A largely helical protein surface that mixes hydrocarbon side chains with hydroxyls, amides and charges poses a double problem: a binder must cover the nonpolar atoms while compensating the polar ones for the water they lose. The target here, the quinol monooxygenase YgiN from Prevotella, presented such a surface to an antibody Fv. All structures and binding effects were computed rather than measured, and may be mistaken.

Target sequence: MVRVNSMFNVKDEADAQQVKQMARQLIEQSRLEEGNLSYDLFQGSTPTCLLFCETWLDNDAFKAHVASQHYTTIMPKIQKLIVGNKDLKIFEYE

Starting Fv: VH: QVQLVQSGAEVKKPGSSVKVSCKASGYTFIYHQISWVRQAPGQGLEWIGGIVPEYDIPNYNAKFQGRVTITVDKSTTTAYMELSSLRSEDTAVYFCARLLLLEDDLWMDVWGQGTTVTVSS VL: DIQMTQSPSSLSASVGDRVTITCKASQSISNRLAWYQQKPGKAPKFLIYAASNRASGVPDRFSGSGSGTDFTLTISSLQPEDFATYFCQQQNGYSATFGQGTKLEIK

In silico complex, binder last:
């Protein structure tokens, strides 16, 4: 299995809300992918900190996700709102 | 200024490999795919593949699957394309290009200058 | 996969002429079409994206139109620097398919 945790900040609460709105369709479509086990967006300890948490059956499932139309059209829009560095952690496990 | 600078021309023998580099500057490298496109002499453009640098995830045109390897070095903001088992029909100019989101889709907006690869005996 | 077919393969025209180049997709691609200009020995230059939007710095004489399967690049009044090869391109996420090109030559 593959766990992907991606934590980032946005400029303000308005941008955080905009990310949450854009993320609805990304989450819904990603949960429909064959190899997806979970896909969630969490709010961190501050209003402008957000965390994507994903679980994929294997690396091939995650690769298919990154190539999907919902990822390639939505994630670049979210990325425009990110300030500073994104904290990306990827784990492989049984 | 967004810029892609490629490595120099190469002359190769059939059966060997070539590795072309593409140094990116002027933008956030990890958020933009680098695509590779080639053009044989007097011919059109052919997409080879690309890579998502953030995840180090390549994707390839099926025609080149098994012969091409696309990689990145995030610390030097450089993408690489390696083509193996070279044949004379692989003689071409090889371009890298960046994908940029415009009007809800991705487009090849900035191109490298091209790298001429000649495969001959 | 999607095939992109350009017409004509080449044409001759004079400075000041209006020219039209067409591109046909084998199936609907909505507006996911770009046009590129390429001069000999140079990289392609980004001209039009999303079928009809001019890229930054592209002169007003270049326009694109179409949707679905049939797309058109029009140059309203040719200039000496416009003699080049023009490619249409379908972009599908990270992957791309190019038309075979249209060579525009001076008459």
């Amino acid at each position: 299995m593959v766990r992907v945790n991606s934590m980032f900040n946005v400029k303000d609460e308005a941008d955080a809300q905009q990310v949450k709105q854009m993320a609805r369709q990304l989450i819904e479509q990603s949960r429909l992918e064959e190899g997806n086990l979970s896909y969630d967006l969490f709010q961190g300890s501050t209003p402008t900190c957000l965390l994507f948490c994903e679980t994929w059956l294997d690396n091939d499932a995650f690769k298919a996700h990154v190539a999907s139309q919902h990822y390639t059209t939505i994630m670049p829009k979210i990325q425009k709102l990110i300030v500073g560095n994104k904290d990306l952690k990827i784990f492989e496990y049984e | 200024q967004v810029q892609l600078v490629q490595s120099g021309a190469e002359v190769k023998k059939p059966g060997s490999s070539v590795k072309v580099s593409c140094k990116a500057s002027g933008y956030t490298f990890i958020y933009h795919q680098i695509s590779w496109v080639r053009q044989a002499p007097g011919q059109g453009l052919e997409w080879i593949g690309g890579i998502v640098p953030e995840y180090d995830i390549p994707n390839y045109n099926a025609k080149f699957q098994g012969r091409v390897t696309i990689t990145v070095d995030k610390s030097t903001t450089t993408a690489y394309m390696e083509l193996s088992s070279l044949r004379s029909e692989d003689t071409a100019v090889y371009f890298c290009a960046r994908l940029l989101l415009l009007e809800d889709d991705l487009w090849m907006d900035v191109w490298g200058q091209g790298t001429t690869v000649t495969v001959s005996s | 996969d999607i095939q992109m077919t350009q017409s004509p393969s080449s044409l001759s025209a004079s400075v000041g002429d209006r020219v039209t180049i067409t591109c046909k997709a084998s199936q609907s691609i909505s507006n996911r079409l770009a046009w590129y200009q390429q001069k000999p020995g140079k990289a392609p230059k980004f001209l039009i994206y999303a079928a009809s939007n001019r890229a930054s710095g592209v002169p007003d004489r270049f326009s694109g139109s179409g949707s679905g399967t049939d797309f058109t690049l029009t140059i309203s009044s040719l200039q000496p620097e416009d003699f080049a090869t023009y490619f249409c391109q379908q972009q599908n996420g990270y992957s791309a398919t190019f038309g075979q090109g249209t060579k525009l030559e001076i008459k």

HC and LC mark the antibody's heavy and light chains, each numbered sequentially; residues with neither label belong to the target.

## HC position 106

With lysine in place of HC Leu106, the Fv was predicted to bind far less strongly. The leucine, in CDR-H3, had rested against Thr72, whereas the variant could not be placed reliably. A charged amine was probably costly to bury there.

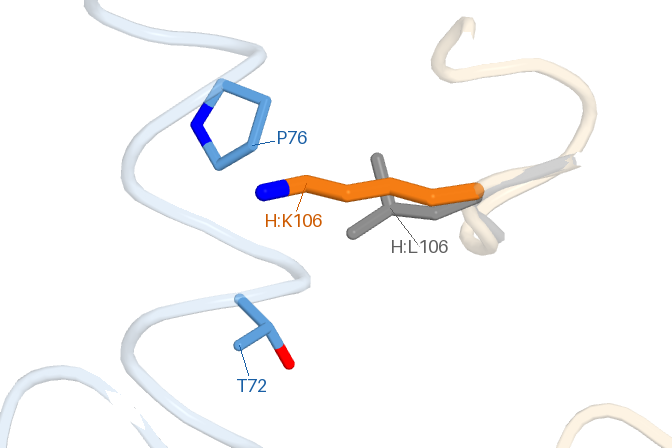
Lysine (orange) in place of HC Leu106 (gray), overlaid on the earlier pose, with target Thr72 and Pro76 (blue). Each close-up shows one of several predicted models, with close polar atoms joined by dashes; a bond that most other predictions lack is treated as absent in the text.

## HC position 55

Arginine in place of HC Tyr55 made predicted binding deteriorate sharply against the starting design. This CDR-H2 tyrosine had lain against Phe62, Val66 and Leu88 and hydrogen-bonded to Tyr71. Arginine gave no dependable complex, suggesting that a flexible cation suited this hydrophobic patch poorly.

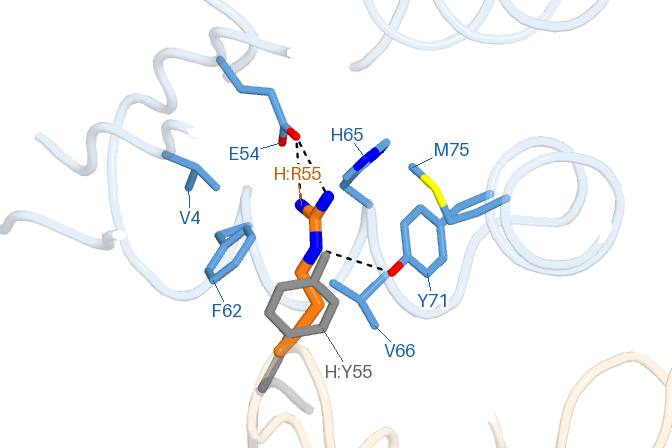
Arginine in place of HC Tyr55, with target residues including Phe62, Val66 and Tyr71.

## HC position 58 and LC position 93

The design with alanine in place of HC Pro58 and isoleucine in place of LC Gly93 was predicted to bind better, and both changes were kept. In CDR-L3, isoleucine packed against Thr72, which glycine had only grazed; neither residue at HC position 58 made a persistent contact. HC Leu101 also reached Thr73, while LC Tyr94 left Thr72. Added nonpolar surface may have helped, but the changes were not tested separately.

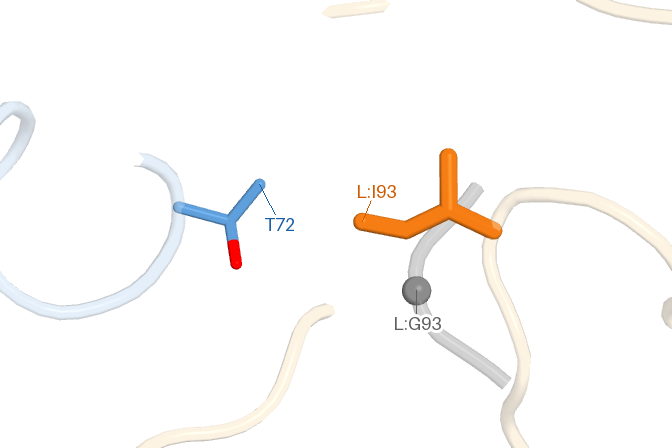
Isoleucine in place of LC Gly93 beside target Thr72, with the old binder overlaid on the new pose.

## HC positions 52 and 57

Given methionine in place of HC Val52 and glutamine in place of HC Ile57, the Fv was expected to bind much more weakly than the best design so far. Both original CDR-H2 residues had touched Val66, and the isoleucine also Phe62 and Lys63. The variant's placement was uncertain, perhaps owing to methionine's length, glutamine's polarity or both.

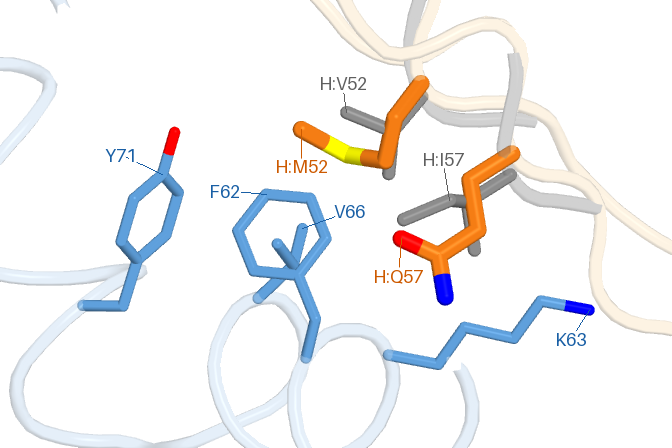
Methionine in place of HC Val52 and glutamine in place of HC Ile57, overlaid on the earlier pose with target Phe62, Lys63, Val66 and Tyr71.

## HC position 32 and LC position 30

Aspartate in place of both HC His32 and LC Ser30 caused a steep fall in computed binding. Neither original residue, in CDR-H1 and CDR-L1 respectively, had consistently touched the target, so contacts did not explain why the variant lacked a credible binding mode.

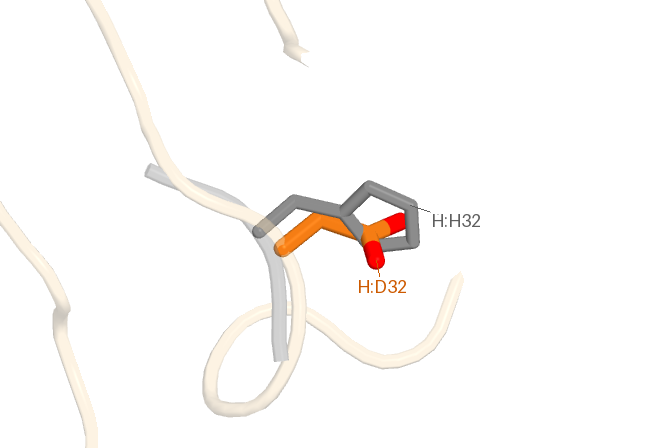
Aspartate in place of HC His32, with no target residue near enough to show.

## HC position 101

The design with phenylalanine in place of HC Leu101 was dropped, its predicted binding being far worse. The CDR-H3 leucine had fitted against Thr73, Pro76 and Lys77. No reliable complex formed with phenylalanine, whose rigid ring may have been too large for this stretch of helix.

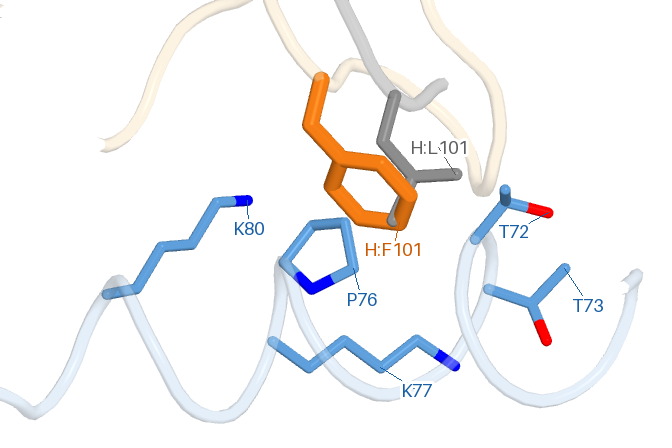
Phenylalanine in place of HC Leu101, with target residues including Thr73, Pro76 and Lys77.

## HC position 31

With asparagine in place of HC Tyr31, the Fv was predicted to bind far less strongly. The CDR-H1 tyrosine had leaned on Gln79, and without it the Fv's position was poorly defined. A short amide presumably could not replace the ring's broad surface.

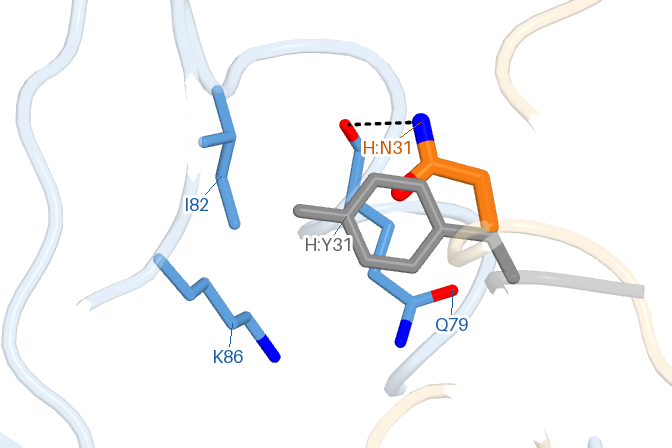
Asparagine in place of HC Tyr31, with target Gln79, Ile82 and Lys86.

## HC position 33

Alanine in place of HC Gln33 improved predicted binding over the best design so far and was carried forward. The CDR-H1 glutamine had only brushed Thr72, and alanine made no lasting contact. LC Tyr94, however, now packed against Val66 and hydrogen-bonded to its backbone. Trimming the side chain may have let neighbouring loops settle more closely.

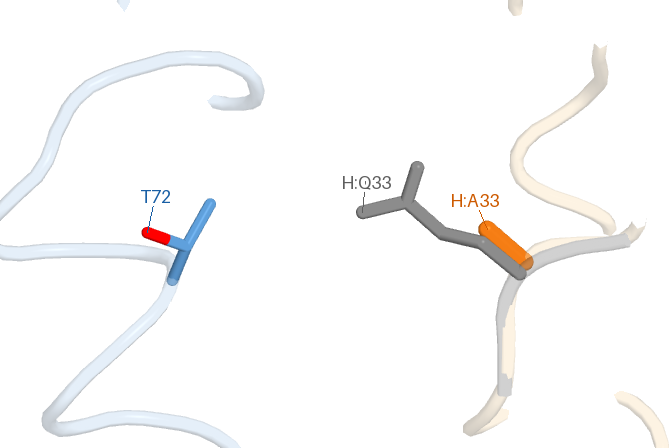
Alanine in place of HC Gln33, with target Thr72.

## LC position 94

The design with glutamate in place of LC Tyr94 was set aside for weaker predicted binding. Glutamate kept the contact with Ala67 but lost both the packing and the backbone hydrogen bond at Val66, probably because it lacked tyrosine's ring and hydroxyl.

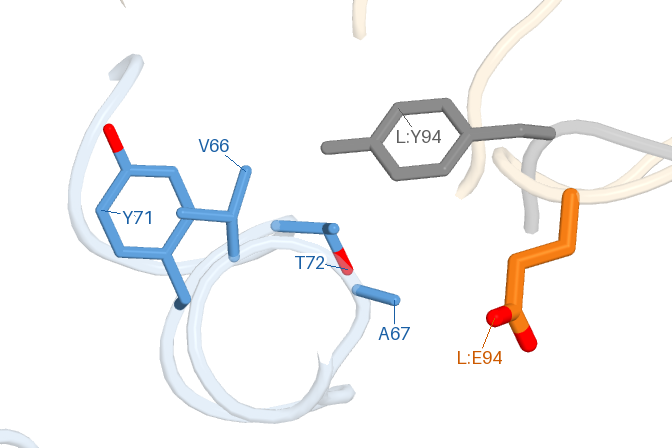
Glutamate in place of LC Tyr94, with target Val66, Ala67, Tyr71 and Thr72.

## HC position 105

With asparagine in place of HC Asp105, the Fv was expected to bind more strongly, and it became the best design so far. Neither side chain at this CDR-H3 position engaged the target steadily, although LC Ile93 regained packing against Thr72 that had lapsed. Removing a charge while preserving shape may have acted indirectly, through loop conformation or electrostatics.

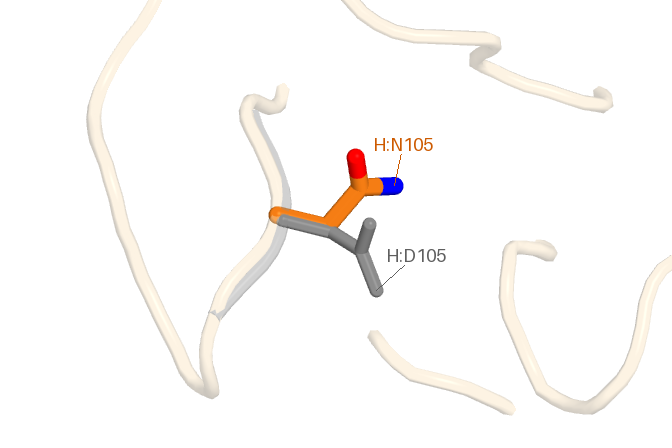
Asparagine in place of HC Asp105, with no target residue near enough to show.

## HC position 104

Serine in place of HC Asp104 greatly weakened modelled binding. The aspartate had formed a salt bridge from CDR-H3 to Lys77, whereas serine merely skimmed Gln69 and Thr73. Unlike the charge removed from the adjacent position, this one had a partner, which likely explained the opposite result.

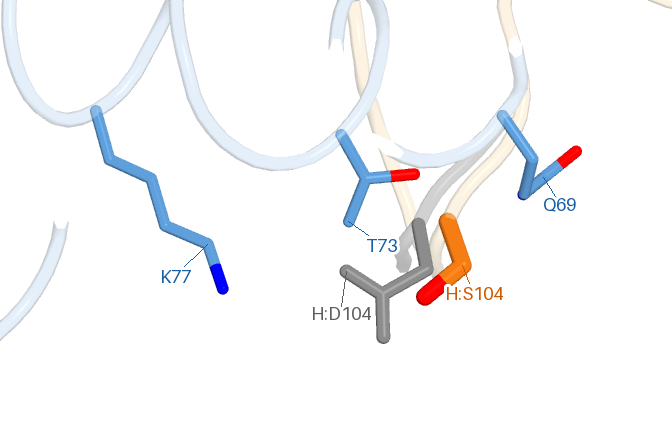
Serine in place of HC Asp104, with target Gln69, Thr73 and Lys77.

## HC position 31 revisited

The design with glutamate in place of HC Tyr31 was predicted to bind far worse and was discarded. Tyrosine by then touched both Gln79 and Lys86; glutamate held only Gln79, though with a hydrogen bond. HC Asp104 gained a backbone hydrogen bond to Gln69, but LC Ile93 lost its packing with Ala67, as did LC Tyr94 with Val66. The new polar contacts apparently could not repay the lost packing.

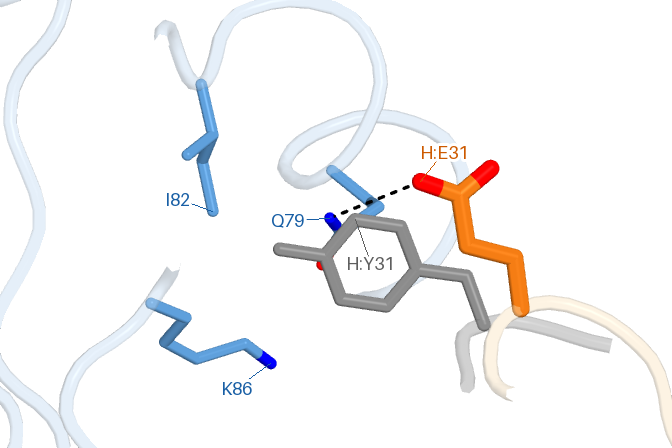
Glutamate in place of HC Tyr31, with target Gln79, Ile82 and Lys86.

## HC position 55 revisited

Given methionine in place of HC Tyr55, the Fv was expected to bind much less strongly. Tyrosine had nestled among Phe62, Val66, Tyr71 and Leu88, hydrogen-bonding to Tyr71. Methionine yielded no trustworthy arrangement, suggesting that hydrophobicity without the ring and hydroxyl was insufficient.

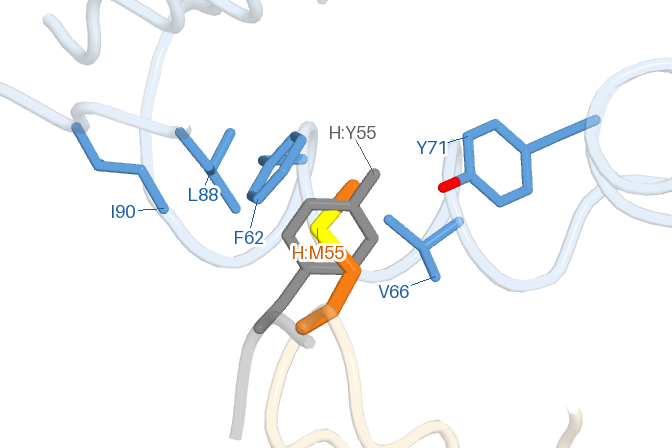
Methionine in place of HC Tyr55, with target Phe62, Val66, Tyr71, Leu88 and Ile90.

## HC position 101 and LC position 94

Aspartate in place of HC Leu101, together with tryptophan in place of LC Tyr94, sharply reduced predicted binding. The leucine had covered Thr73, Pro76 and Lys77, and the tyrosine Val66, Ala67 and Thr72. The variant's orientation remained unresolved; a buried carboxylate, an oversized indole or both could have been responsible.

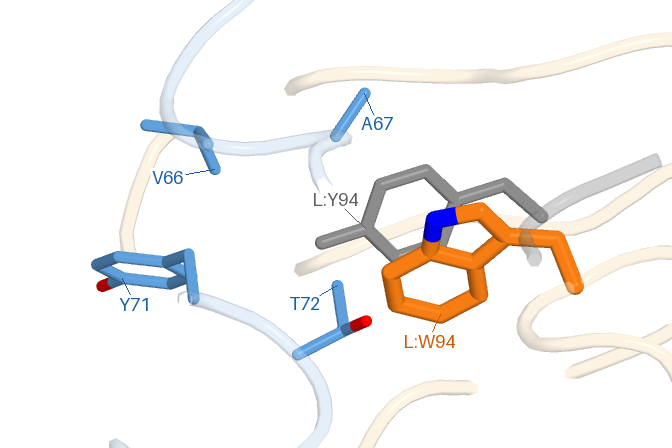
Tryptophan in place of LC Tyr94, with target Val66, Ala67, Tyr71 and Thr72.

## HC position 106 revisited

The design with arginine in place of HC Leu106 was dropped for far weaker computed binding. Like lysine, arginine replaced the leucine that met Thr72 with a long cation and left the complex ill-defined. This contact seemed to favor a compact, uncharged partner.

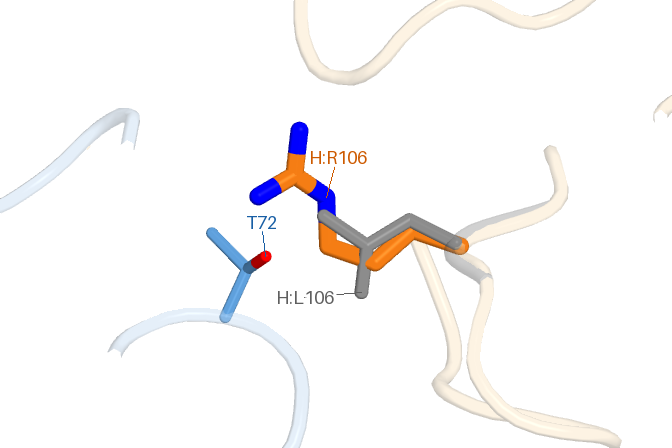
Arginine in place of HC Leu106, overlaid on the earlier pose with target Thr72.

## HC position 101 and LC position 94 revisited

With serine in place of HC Leu101 and phenylalanine in place of LC Tyr94, the Fv was predicted to bind far more weakly. Serine kept none of leucine's contacts, and phenylalanine, lacking the hydroxyl, traded tyrosine's hydrogen bond and packing for a glancing touch on Phe62. The Fv shifted, parting HC Tyr31 from Lys86 and HC Leu106 from Thr72. Either change could have driven this movement.

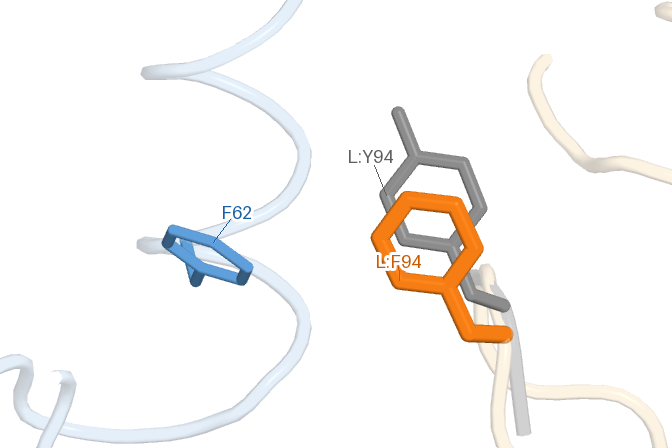
Phenylalanine in place of LC Tyr94 beside target Phe62, with the old binder overlaid on the new pose.

## HC positions 55 and 58

Leucine in place of HC Tyr55 and tyrosine in place of HC Ala58 made modelled binding deteriorate severely. In the best design so far, HC Tyr55 filled the patch around Tyr71 and HC Ala58 made a backbone hydrogen bond to Lys63. No convincing complex emerged, possibly because one ring was lost or because the other crowded CDR-H2.

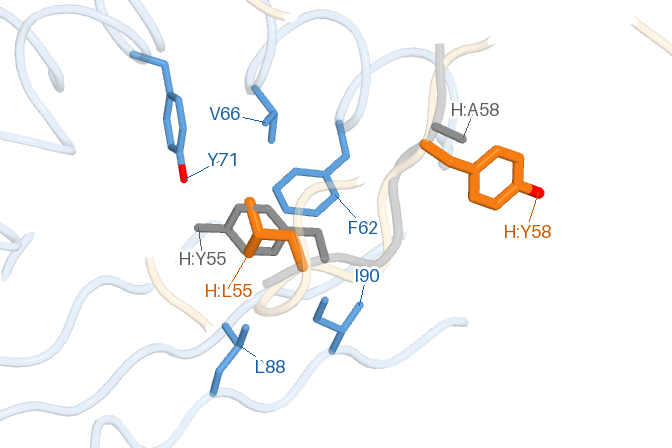
Leucine in place of HC Tyr55 and tyrosine in place of HC Ala58, with target Phe62, Val66, Tyr71, Leu88 and Ile90.

## HC position 104 revisited

The design with phenylalanine in place of HC Asp104 was predicted to bind far worse and was not kept. Phenylalanine could not form the salt bridge to Lys77, and the Fv had no well-supported placement. Together with the serine result, this pointed to a need for negative charge.

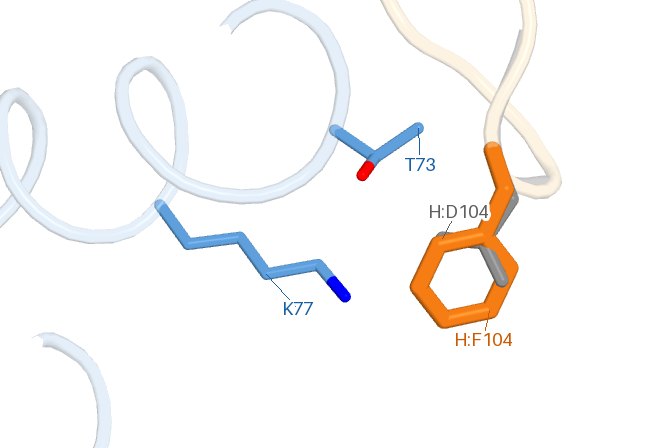
Phenylalanine in place of HC Asp104, overlaid on the earlier pose with target Thr73 and Lys77.

## The best design and the preferences of the site

The best design overall carried alanine in place of both HC Gln33 and HC Pro58, asparagine in place of HC Asp105, and isoleucine in place of LC Gly93. It was predicted to bind far better than the starting Fv, through a confidently modelled interface.

Its sequence: VH: QVQLVQSGAEVKKPGSSVKVSCKASGYTFIYHAISWVRQAPGQGLEWIGGIVPEYDIANYNAKFQGRVTITVDKSTTTAYMELSSLRSEDTAVYFCARLLLLEDNLWMDVWGQGTTVTVSS VL: DIQMTQSPSSLSASVGDRVTITCKASQSISNRLAWYQQKPGKAPKFLIYAASNRASGVPDRFSGSGSGTDFTLTISSLQPEDFATYFCQQQNIYSATFGQGTKLEIK

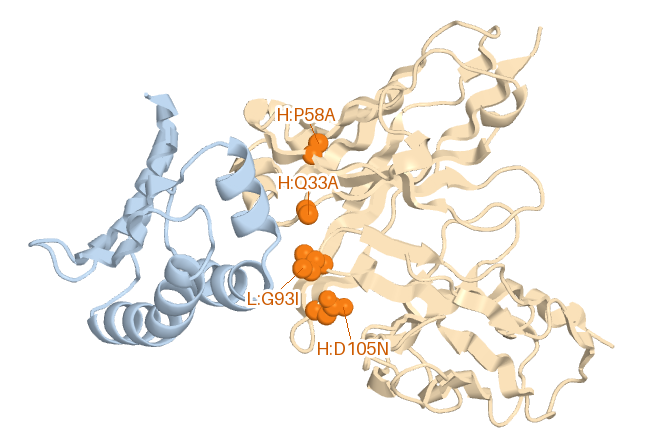
The whole final complex, with the target pale blue, the binder pale orange and side chains differing from the start as orange spheres.

The predictions favored tyrosine at three positions: HC 55 in the patch formed by Phe62, Val66, Tyr71 and Leu88, HC 31 against Gln79 and Lys86, and LC 94 at the Val66 backbone. Around these, they favored branched aliphatic side chains, with HC Val52 and HC Ile57 on Val66, HC Leu101 on Thr73, Pro76 and Lys77, and HC Leu106 and LC Ile93 on Thr72, although only the leucines were changed singly. An acid was preferred at HC 104, opposite Lys77; HC Glu54 paired similarly with Lys86 but was never varied. Away from direct contact, a small residue suited HC 33 and a neutral amide HC 105. The predictions argued against placing charges at packing positions, enlarging HC Leu101 to an aromatic ring, or giving up an interface tyrosine, even for another hydrophobic side chain.